Editing a minibinder against dTDP-4-dehydrorhamnose 3,5-epimerase

The target is a bacterial dTDP-4-dehydrorhamnose 3,5-epimerase: MKFTPARLPGVWIIDLELREDERGFLARTFCEREFQQHGLNTRWPQCNLTLTRRRGTIRGLHYQADPKPEIKLIRCAVGAIWDVLVDLRRNSPTFGQWEAFELTGQNRRMLYVPGGIAHGFQCLQDNSEVFYHMSEFYHPELARGVRWNDPQLAIPWPLPNPILSERDRQLPLLAELP

The starting design is a minibinder of 73 residues: GLEPLREAVRFHKSVGAKRAELFVSRGSNGSRRLVIKYVADGITRYFSLPWNEDYAPYVDAIKELDDLEELLR

Predicted starting complex, target first:
């Protein structure tokens, strides 16, 4: 795997190294040794798969609060998403800034996302699937987020008129976070 | 000040980006961000900075990062 640092501190972009032949390819999507060599988390007690049916749908922006933050390893297994990371770590030099990435079933690019970063995406193709490795169990009492259309973040979502859950529409604004 | 933009340019060059598009993204309340759109390893990436009026001369153009770095000295 090829590891490239993102601009948000502790975020890594991870690209697959394909072993190709006429049938297709084989690639590692996780290797404990390679992650350990970069000082990255190697324990993933929980993995999740999402299916997002409709192009334009937004999921996010989500994080799990202290004392049980989640580290995530994320890839788009099928279709395409516009993935957004918002730095909510109060002591970060990039607090309140965001990065975005095009993740697809063709580029197979993964993101390694440390705790304290809110994550979400806009679905770019019907029936897109996202696979998650999680460093922590889900704790609903610690589930937090920031609103997708926060005016200070000014995230330029690529598609208009998004579909969102009621929960995601009601997430707090950045200025409302403690 | 220009230092946050200088840091971003240095970083993106260090990860293999050669060019970037700089544009303004606006929130519904008129808040602004500088967005740096660039390609590294064939994949489009976006990074945001809080708006500063000192960025205005560099907006709405695709720039070679070497040239932009020189302009920001």
């Amino acid at each position: 795997m090829k590891f490239t640092p993102a601009r948000l501190p502790g975020v890594w972009i991870i690209d697959l190294e394909l072993r190709e032949d006429e049938r297709g390819f084989l690639a590692r999507t996780f290797c404990e040794r390679e992650f350990q060599q970069h000082g990255l988390n190697t324990r993933w007690p929980q993995c999740n798969l999402t299916l997002t049916r409709r192009r334009g749908t937004i999921r996010g922006l989500h994080y799990q609060a202290d004392p049980k933050p989640e580290i995530k390893l994320i890839r788009c297994a099928v279709g395409a998403i516009w993935d957004v990371l918002v730095d909510l770590r109060r002591n970060s030099p990039t607090f309140g800034q965001w990065e975005a990435f095009e993740l697809t079933g063709q580029n197979r690019r993964m993101l390694y996302v440390p705790g304290g970063i809110a994550h979400g995406f806009q679905c770019l193709q019907d029936n897109s699937e996202v696979f998650y490795h999680m460093s922590e169990f889900y704790h609903p009492e610690l589930a937090r987020g920031v609103r997708w259309n926060d005016p200070q973040l000014a995230i330029p979502w690529p598609l208009p008129n998004p579909i969102l859950s009621e929960r995601d529409r009601q997430l707090p604004l950045l200025a409302e976070l403690p | 000040g220009l230092e946050p933009l200088r840091e971003a340019v240095r970083f993106h060059k260090s990860v293999g980006a050669k060019r970037a598009e700089l544009f303004v993204s606006r929130g519904s309340n008129g808040s602004r961000r500088l967005v740096i759109k660039y390609v590294a390893d064939g994949i489009t990436r976006y990074f945001s900075l809080p708006w500063n009026e000192d960025y205005a001369p560099y907006v709405d153009a695709i720039k070679e990062l070497d040239d932009l770095e020189e302009l920001l000295r």

The site centres on a target strand running from G96 to L103. The binder lays its third strand alongside, with binder Y46 and S48 pairing backbone to backbone with target A100 and W98. On one flank, the binder's first helix meets target T4, A6 and R7. On the other, its first two strands and the loop between them reach the target loop from P151 to P156.

No experiment stands behind these structures or outcomes; all are predictions. Each design is made from the incumbent, the best design so far, and compared with it. Edits always name binder residues.

1. What do R33K and K63Y do to the starting design? Result: The design ranks higher and becomes the incumbent, carrying both edits forward. On the binder's second strand, R33 hydrogen-bonds to the backbone of target G96, Q152 and L153. Lysine keeps only the G96 bond and the packing against L153. Nearby, binder S48 trades a hydrogen bond to target W98 for one to Q97, while position 63 has no steady target contact before or after. These contacts do not readily explain the gain.

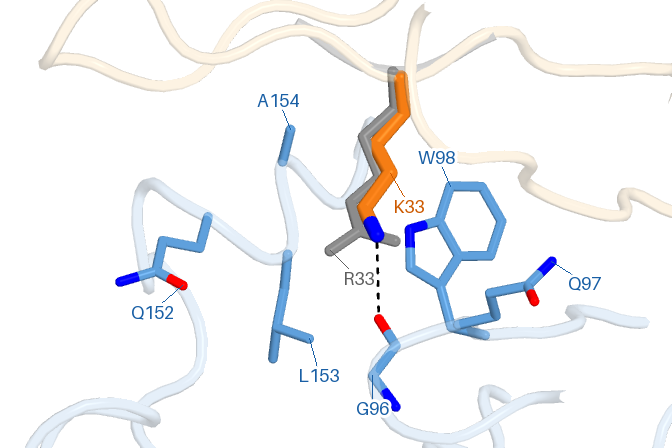
R33K beside target G96, Q152 and L153, with the old side chain gray, the new one orange and target residues blue. Dashes in these pictures mark polar contacts in a single prediction; the discussion ignores those that don't recur across predictions.

2. How does the incumbent respond to G27F and Y46I? Result: The design is far inferior by the score. Binder Y46 lies against target W82, W98 and A100, while binder G27 only grazes target P151 and A154. The variant cannot be placed reliably, so any cause is an inference: isoleucine may cover the tryptophans poorly, or phenylalanine may not fit where glycine does.

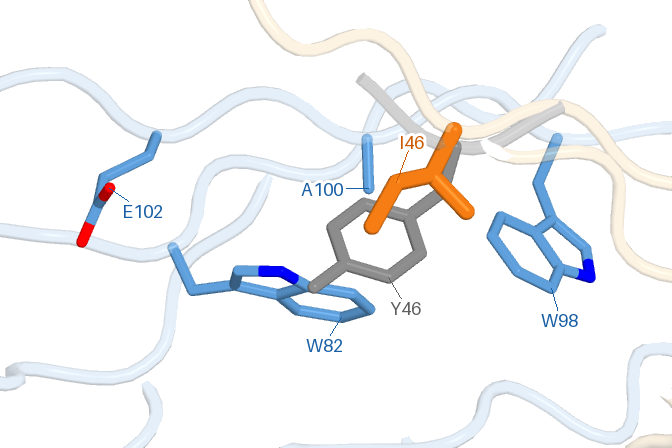
Y46I with target W82, W98, A100 and E102.

3. What if Y46I comes with D41Q instead? Result: The modelled interaction gets weaker. Binder I46 keeps the backbone pairing with target A100 and still touches both tryptophans, but no longer packs against A100. In the preceding binder loop, Q41 gives up aspartate's salt bridge to target K2, although it also removes a like charge near target D15. Either loss could contribute.

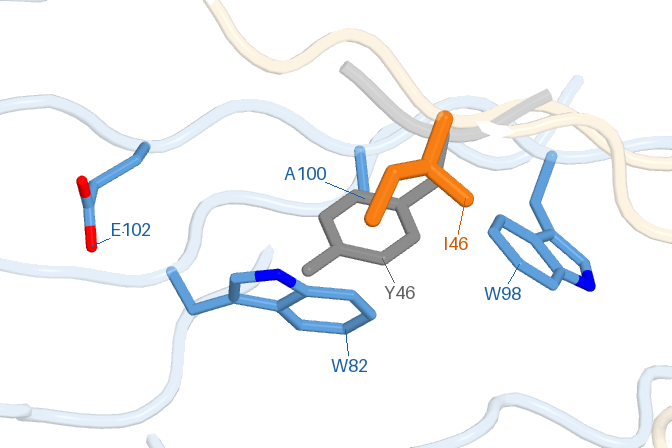
Y46I shown against target W82, W98 and A100.

4. Where do S28I and V35M leave the design? Result: It ranks far lower. In the incumbent, V35 on the second strand rests against target W98, and loop residue S28 brushes target P151. No dependable arrangement emerges for the variant. Both edits add bulk, so crowding is plausible, but neither can be singled out.

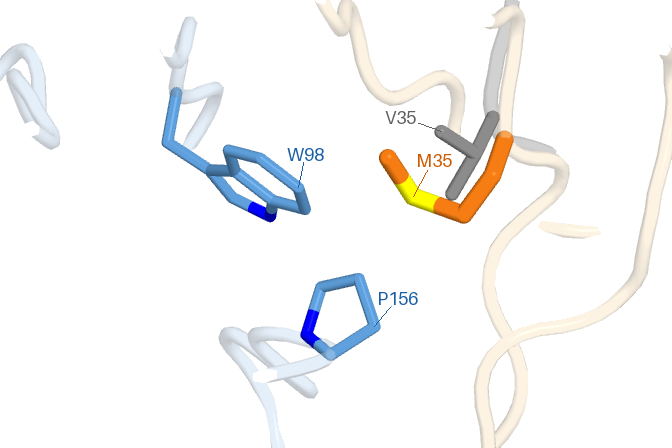
V35M near target W98 and P156.

5. What follows from R26M and L49V? Result: The pair is predicted to be tolerated, ranking about level, and the incumbent stays. Before and after, binder position 26 only skims target A154, and position 49 does the same at target Q97. Although both sit on strands that meet the target, their side chains appear to contribute little there.

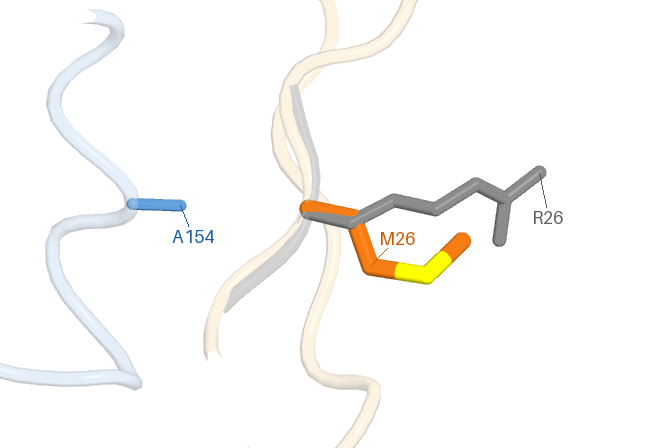
R26M beside target A154.

6. How do F11L and S48W fare together? Result: They are predicted to be severely damaging. Binder F11 lies across target A6 and R7, and binder S48 makes hydrogen bonds with target Q97 and W98. The variant's position is too uncertain for new contacts to be read. Tryptophan may be too large for the closely paired strands, and leucine may offer too little surface on the helix.

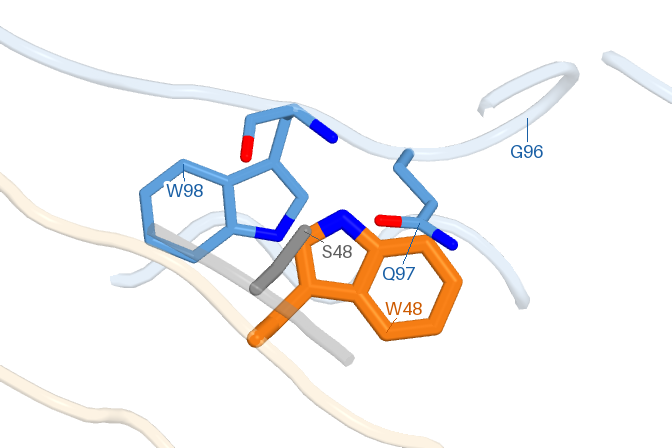
S48W with target G96, Q97 and W98.

7. What happens when G27W accompanies Y46I? Result: The design ranks far lower. It has no trustworthy placement to show what replaces the packing of binder Y46 on target W82, W98 and A100. Y46I fares worse alongside either aromatic replacement of G27 than alongside D41Q, which suggests that bulk at binder position 27 has a cost of its own.

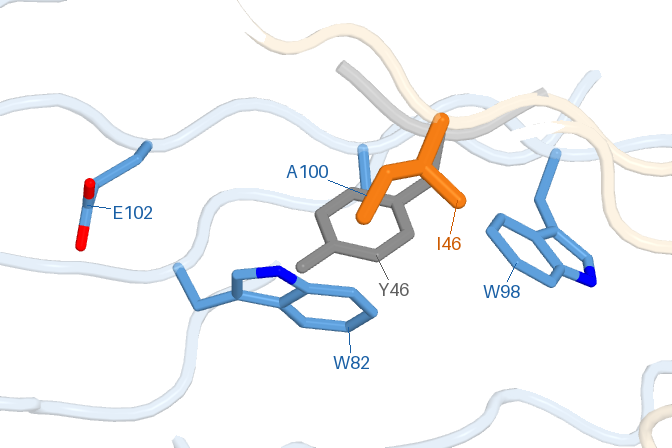
Y46I among target W82, W98, A100 and E102.

8. What is the effect of K33R with I43S? Result: The score is about unchanged, and neither edit is kept. Arginine restores the hydrogen bonds to the backbone of target Q152 and L153. On the third strand, serine replaces isoleucine's packing against target R109 with a hydrogen bond. Unless the edits offset each other, either basic residue serves at position 33, a reason not to credit R33K alone for design 1.

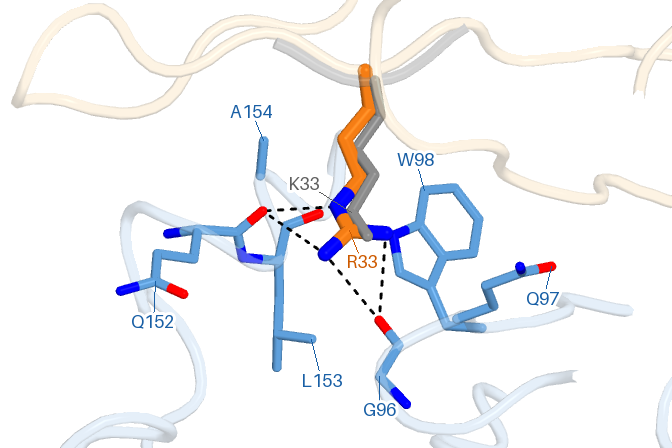
K33R with target G96, Q152 and L153.

9. How does a design with F47K and S48H compare? Result: It is far inferior by the score. Binder F47 packs against target R7 and E99, right beside the strand pairing made by binder S48. The new complex is not modelled with confidence. Lysine would bring positive charge toward target R7, and histidine would need more room than serine, so either may disturb the pairing.

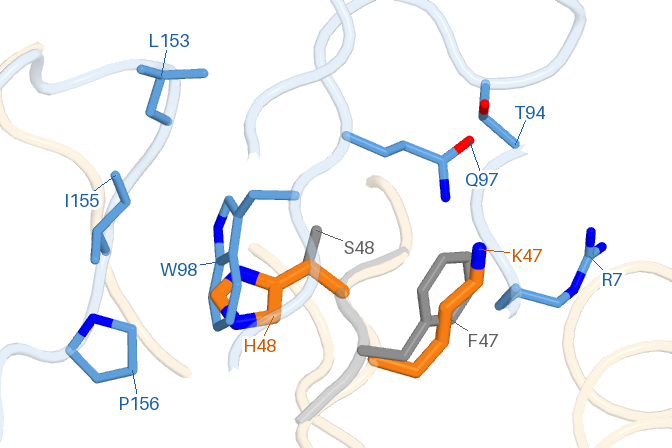
S48H and F47K, laid onto the earlier design's pose, with target R7, Q97, W98 and L153.

10. What comes of T44N and V59A? Result: They are expected to enhance affinity, and both pass into the new incumbent. Binder T44 packs against target E102; asparagine keeps that contact and adds a hydrogen bond, as suits an amide beside a carboxylate. Binder D41 also gains a salt bridge to target R109. Loop position 59 has no steady target contact, so N44 is the likelier contributor, though it is not tested alone.

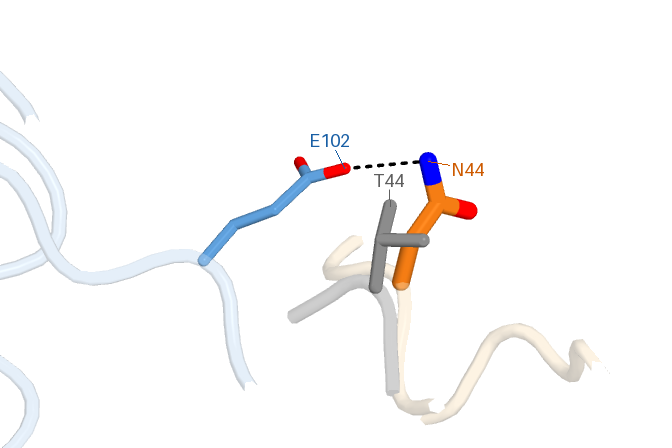
T44N beside target E102.

11. Which way do K33F and Y46M move the design? Result: The modelled interaction gets much weaker. By now binder Y46 adds a hydrogen bond to target E102 to its packing on W82 and W98, and methionine has neither its ring nor its hydroxyl. Phenylalanine likewise cannot reproduce the bond from binder K33 to the backbone of target G96. These reasons are inferred, since the variant has no reliable pose.

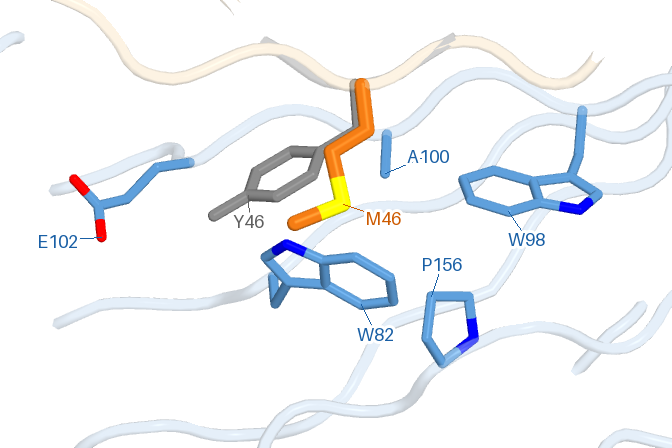
Y46M with target W82, W98, A100 and E102.

12. What do I43L and R45V do on the third strand? Result: The design is superior by the score and takes over as incumbent with both edits. Binder R45 has a salt bridge to target E99 but sits near the like charge of target R109. Valine drops both and packs against target E99 and F101. Binder L43 keeps touching target R109 and shifts from N107 to I13, which the arginine previously covered.

Binder N44 also gains a backbone pairing with target E102, while binder D41 trades its salt bridge to target R109 for a backbone hydrogen bond. Less repulsion and valine's preference for strands may both help, but the edits are not separated.

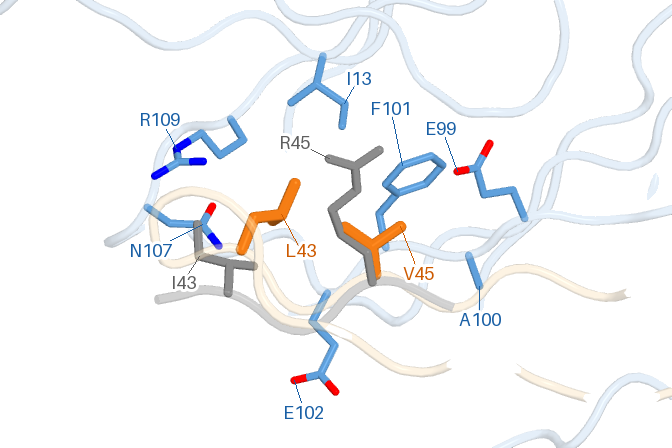
R45V and I43L with target I13, E99, F101 and R109.

13. How do N29V and L49S turn out? Result: They are expected to reduce affinity sharply. Binder N29 rests against target P151, whereas valine makes no lasting contact. Position 49 still only grazes target Q97, yet distant contacts vanish, including the salt bridge from binder E7 to target R7. A changed loop shape could be responsible, or binder position 49 may need to stay hydrophobic, as it does in design 5.

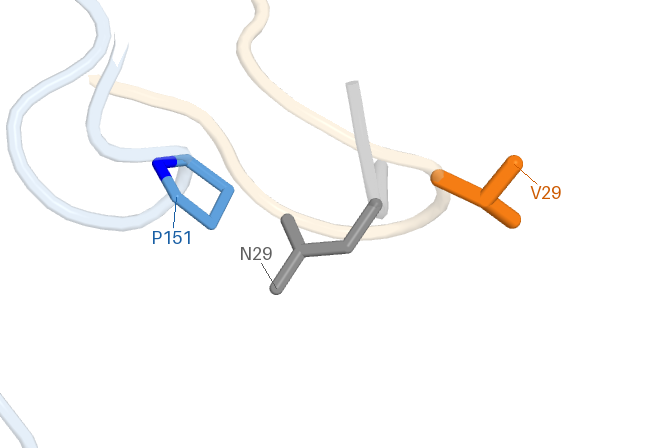
N29V beside target P151.

14. Where does a design with S25N and Y38F rank? Result: It ranks lower. On the first strand, asparagine keeps serine's hydrogen bond to the backbone of target A154 and its packing on P156. Binder position 38 loses a faint contact with target E99. Elsewhere some packing is gained, but binder D41 loses its links to target K2 and R109. The local contacts do not clearly explain the drop.

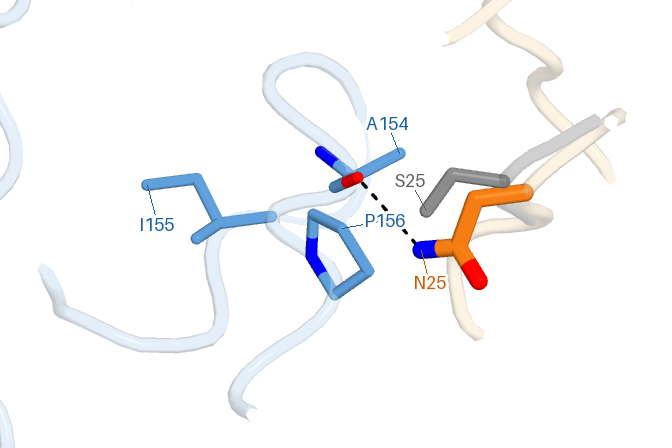
S25N with target A154, I155 and P156.

15. What about S25R together with L43F? Result: The pair is predicted to be damaging. Binder R25 adds a hydrogen bond to the backbone of target I155, but binder F23 loses target P156. Binder F43 touches target N107 in place of I13 and R109, and binder N44 loses its backbone pairing with target E102. The larger side chains may gain local contacts at their neighbours' expense.

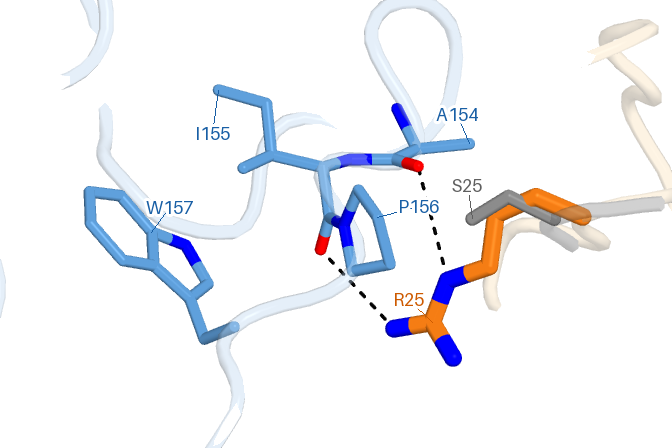
S25R with target A154, I155, P156 and W157.

16. What is the outcome of F11D and S48M? Result: The design is far inferior by the score. Binder D11 forms a salt bridge with target R7, but binder E7 loses its own, and the ring's packing on target P5 and A6 disappears. Binder M48 packs against target Q97 and W98 yet lacks serine's hydrogen bonds to the W98 backbone. This fits a need for a small residue at position 48, though every replacement there comes with another edit.

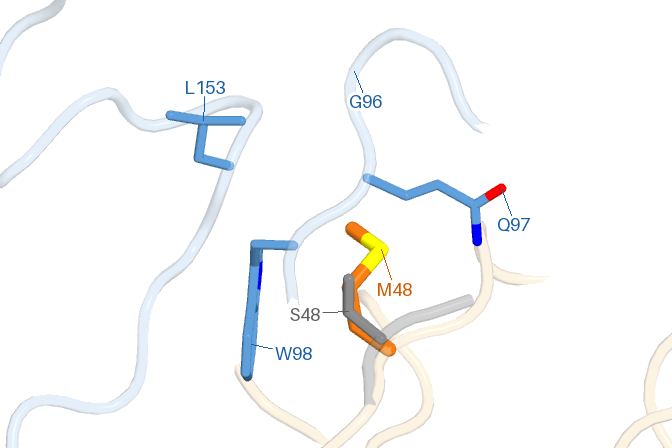
S48M with target G96, Q97, W98 and L153.

17. How do D41K and F47I affect the incumbent? Result: The modelled interaction gets weaker. Binder K41 loses aspartate's links to target K2 and R109 and merely brushes T4. Binder I47 still packs against target R7 and E99, although binder E7 loses its salt bridge. Together with design 3, this suggests that an acid suits position 41 despite the nearby target D15.

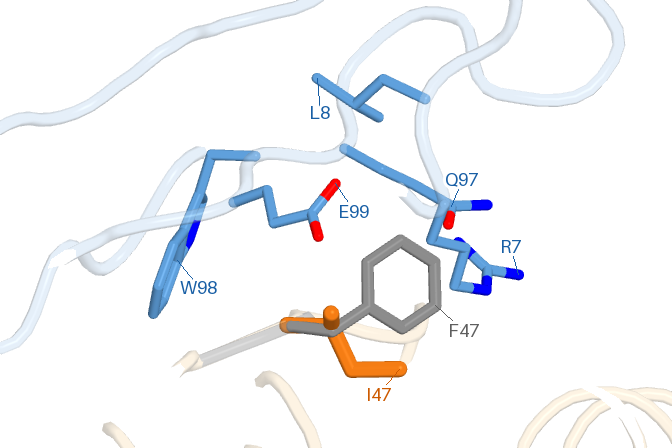
F47I with target R7, L8 and E99.

The overall best is design 12: GLEPLREAVRFHKSVGAKRAELFVSRGSNGSRKLVIKYVADGLNVYFSLPWNEDYAPYADAIYELDDLEELLR

It carries R33K, I43L, T44N, R45V, V59A and K63Y, ranks far higher than the start, and has a confidently predicted interface.

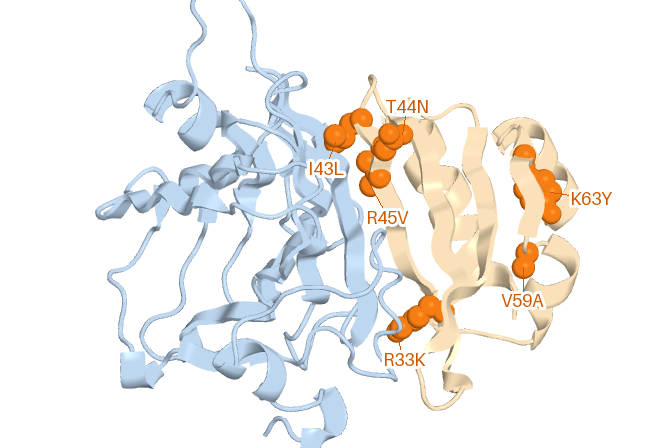
The whole final complex, with the target pale blue, the binder pale orange and side chains that differ from the start as orange spheres.

What does this target want from a binder? The predictions favor a strand whose positions 44, 46 and 48 pair with the backbone of target E102, A100 and W98. Along it, they favor aliphatic L43 and V45 against target I13 and F101, an amide at 44 for target E102, tyrosine at 46 against the target's tryptophans, phenylalanine at 47 and a small serine at 48.

On the flanks, the favored binder has an aromatic F11 over target P5 to R7, acids at 7 and 41 for target R7 and K2, and lysine or arginine at 33 for the backbone of target G96. It keeps compact S25 and V35, with N29 against target P151.

The predictions disfavor designs that add bulk at binder positions 25, 27, 28, 35 or 48, remove the rings at 11, 46 or 47, or give up the acid at 41. Because all edits come in pairs, each single-position preference remains an inference.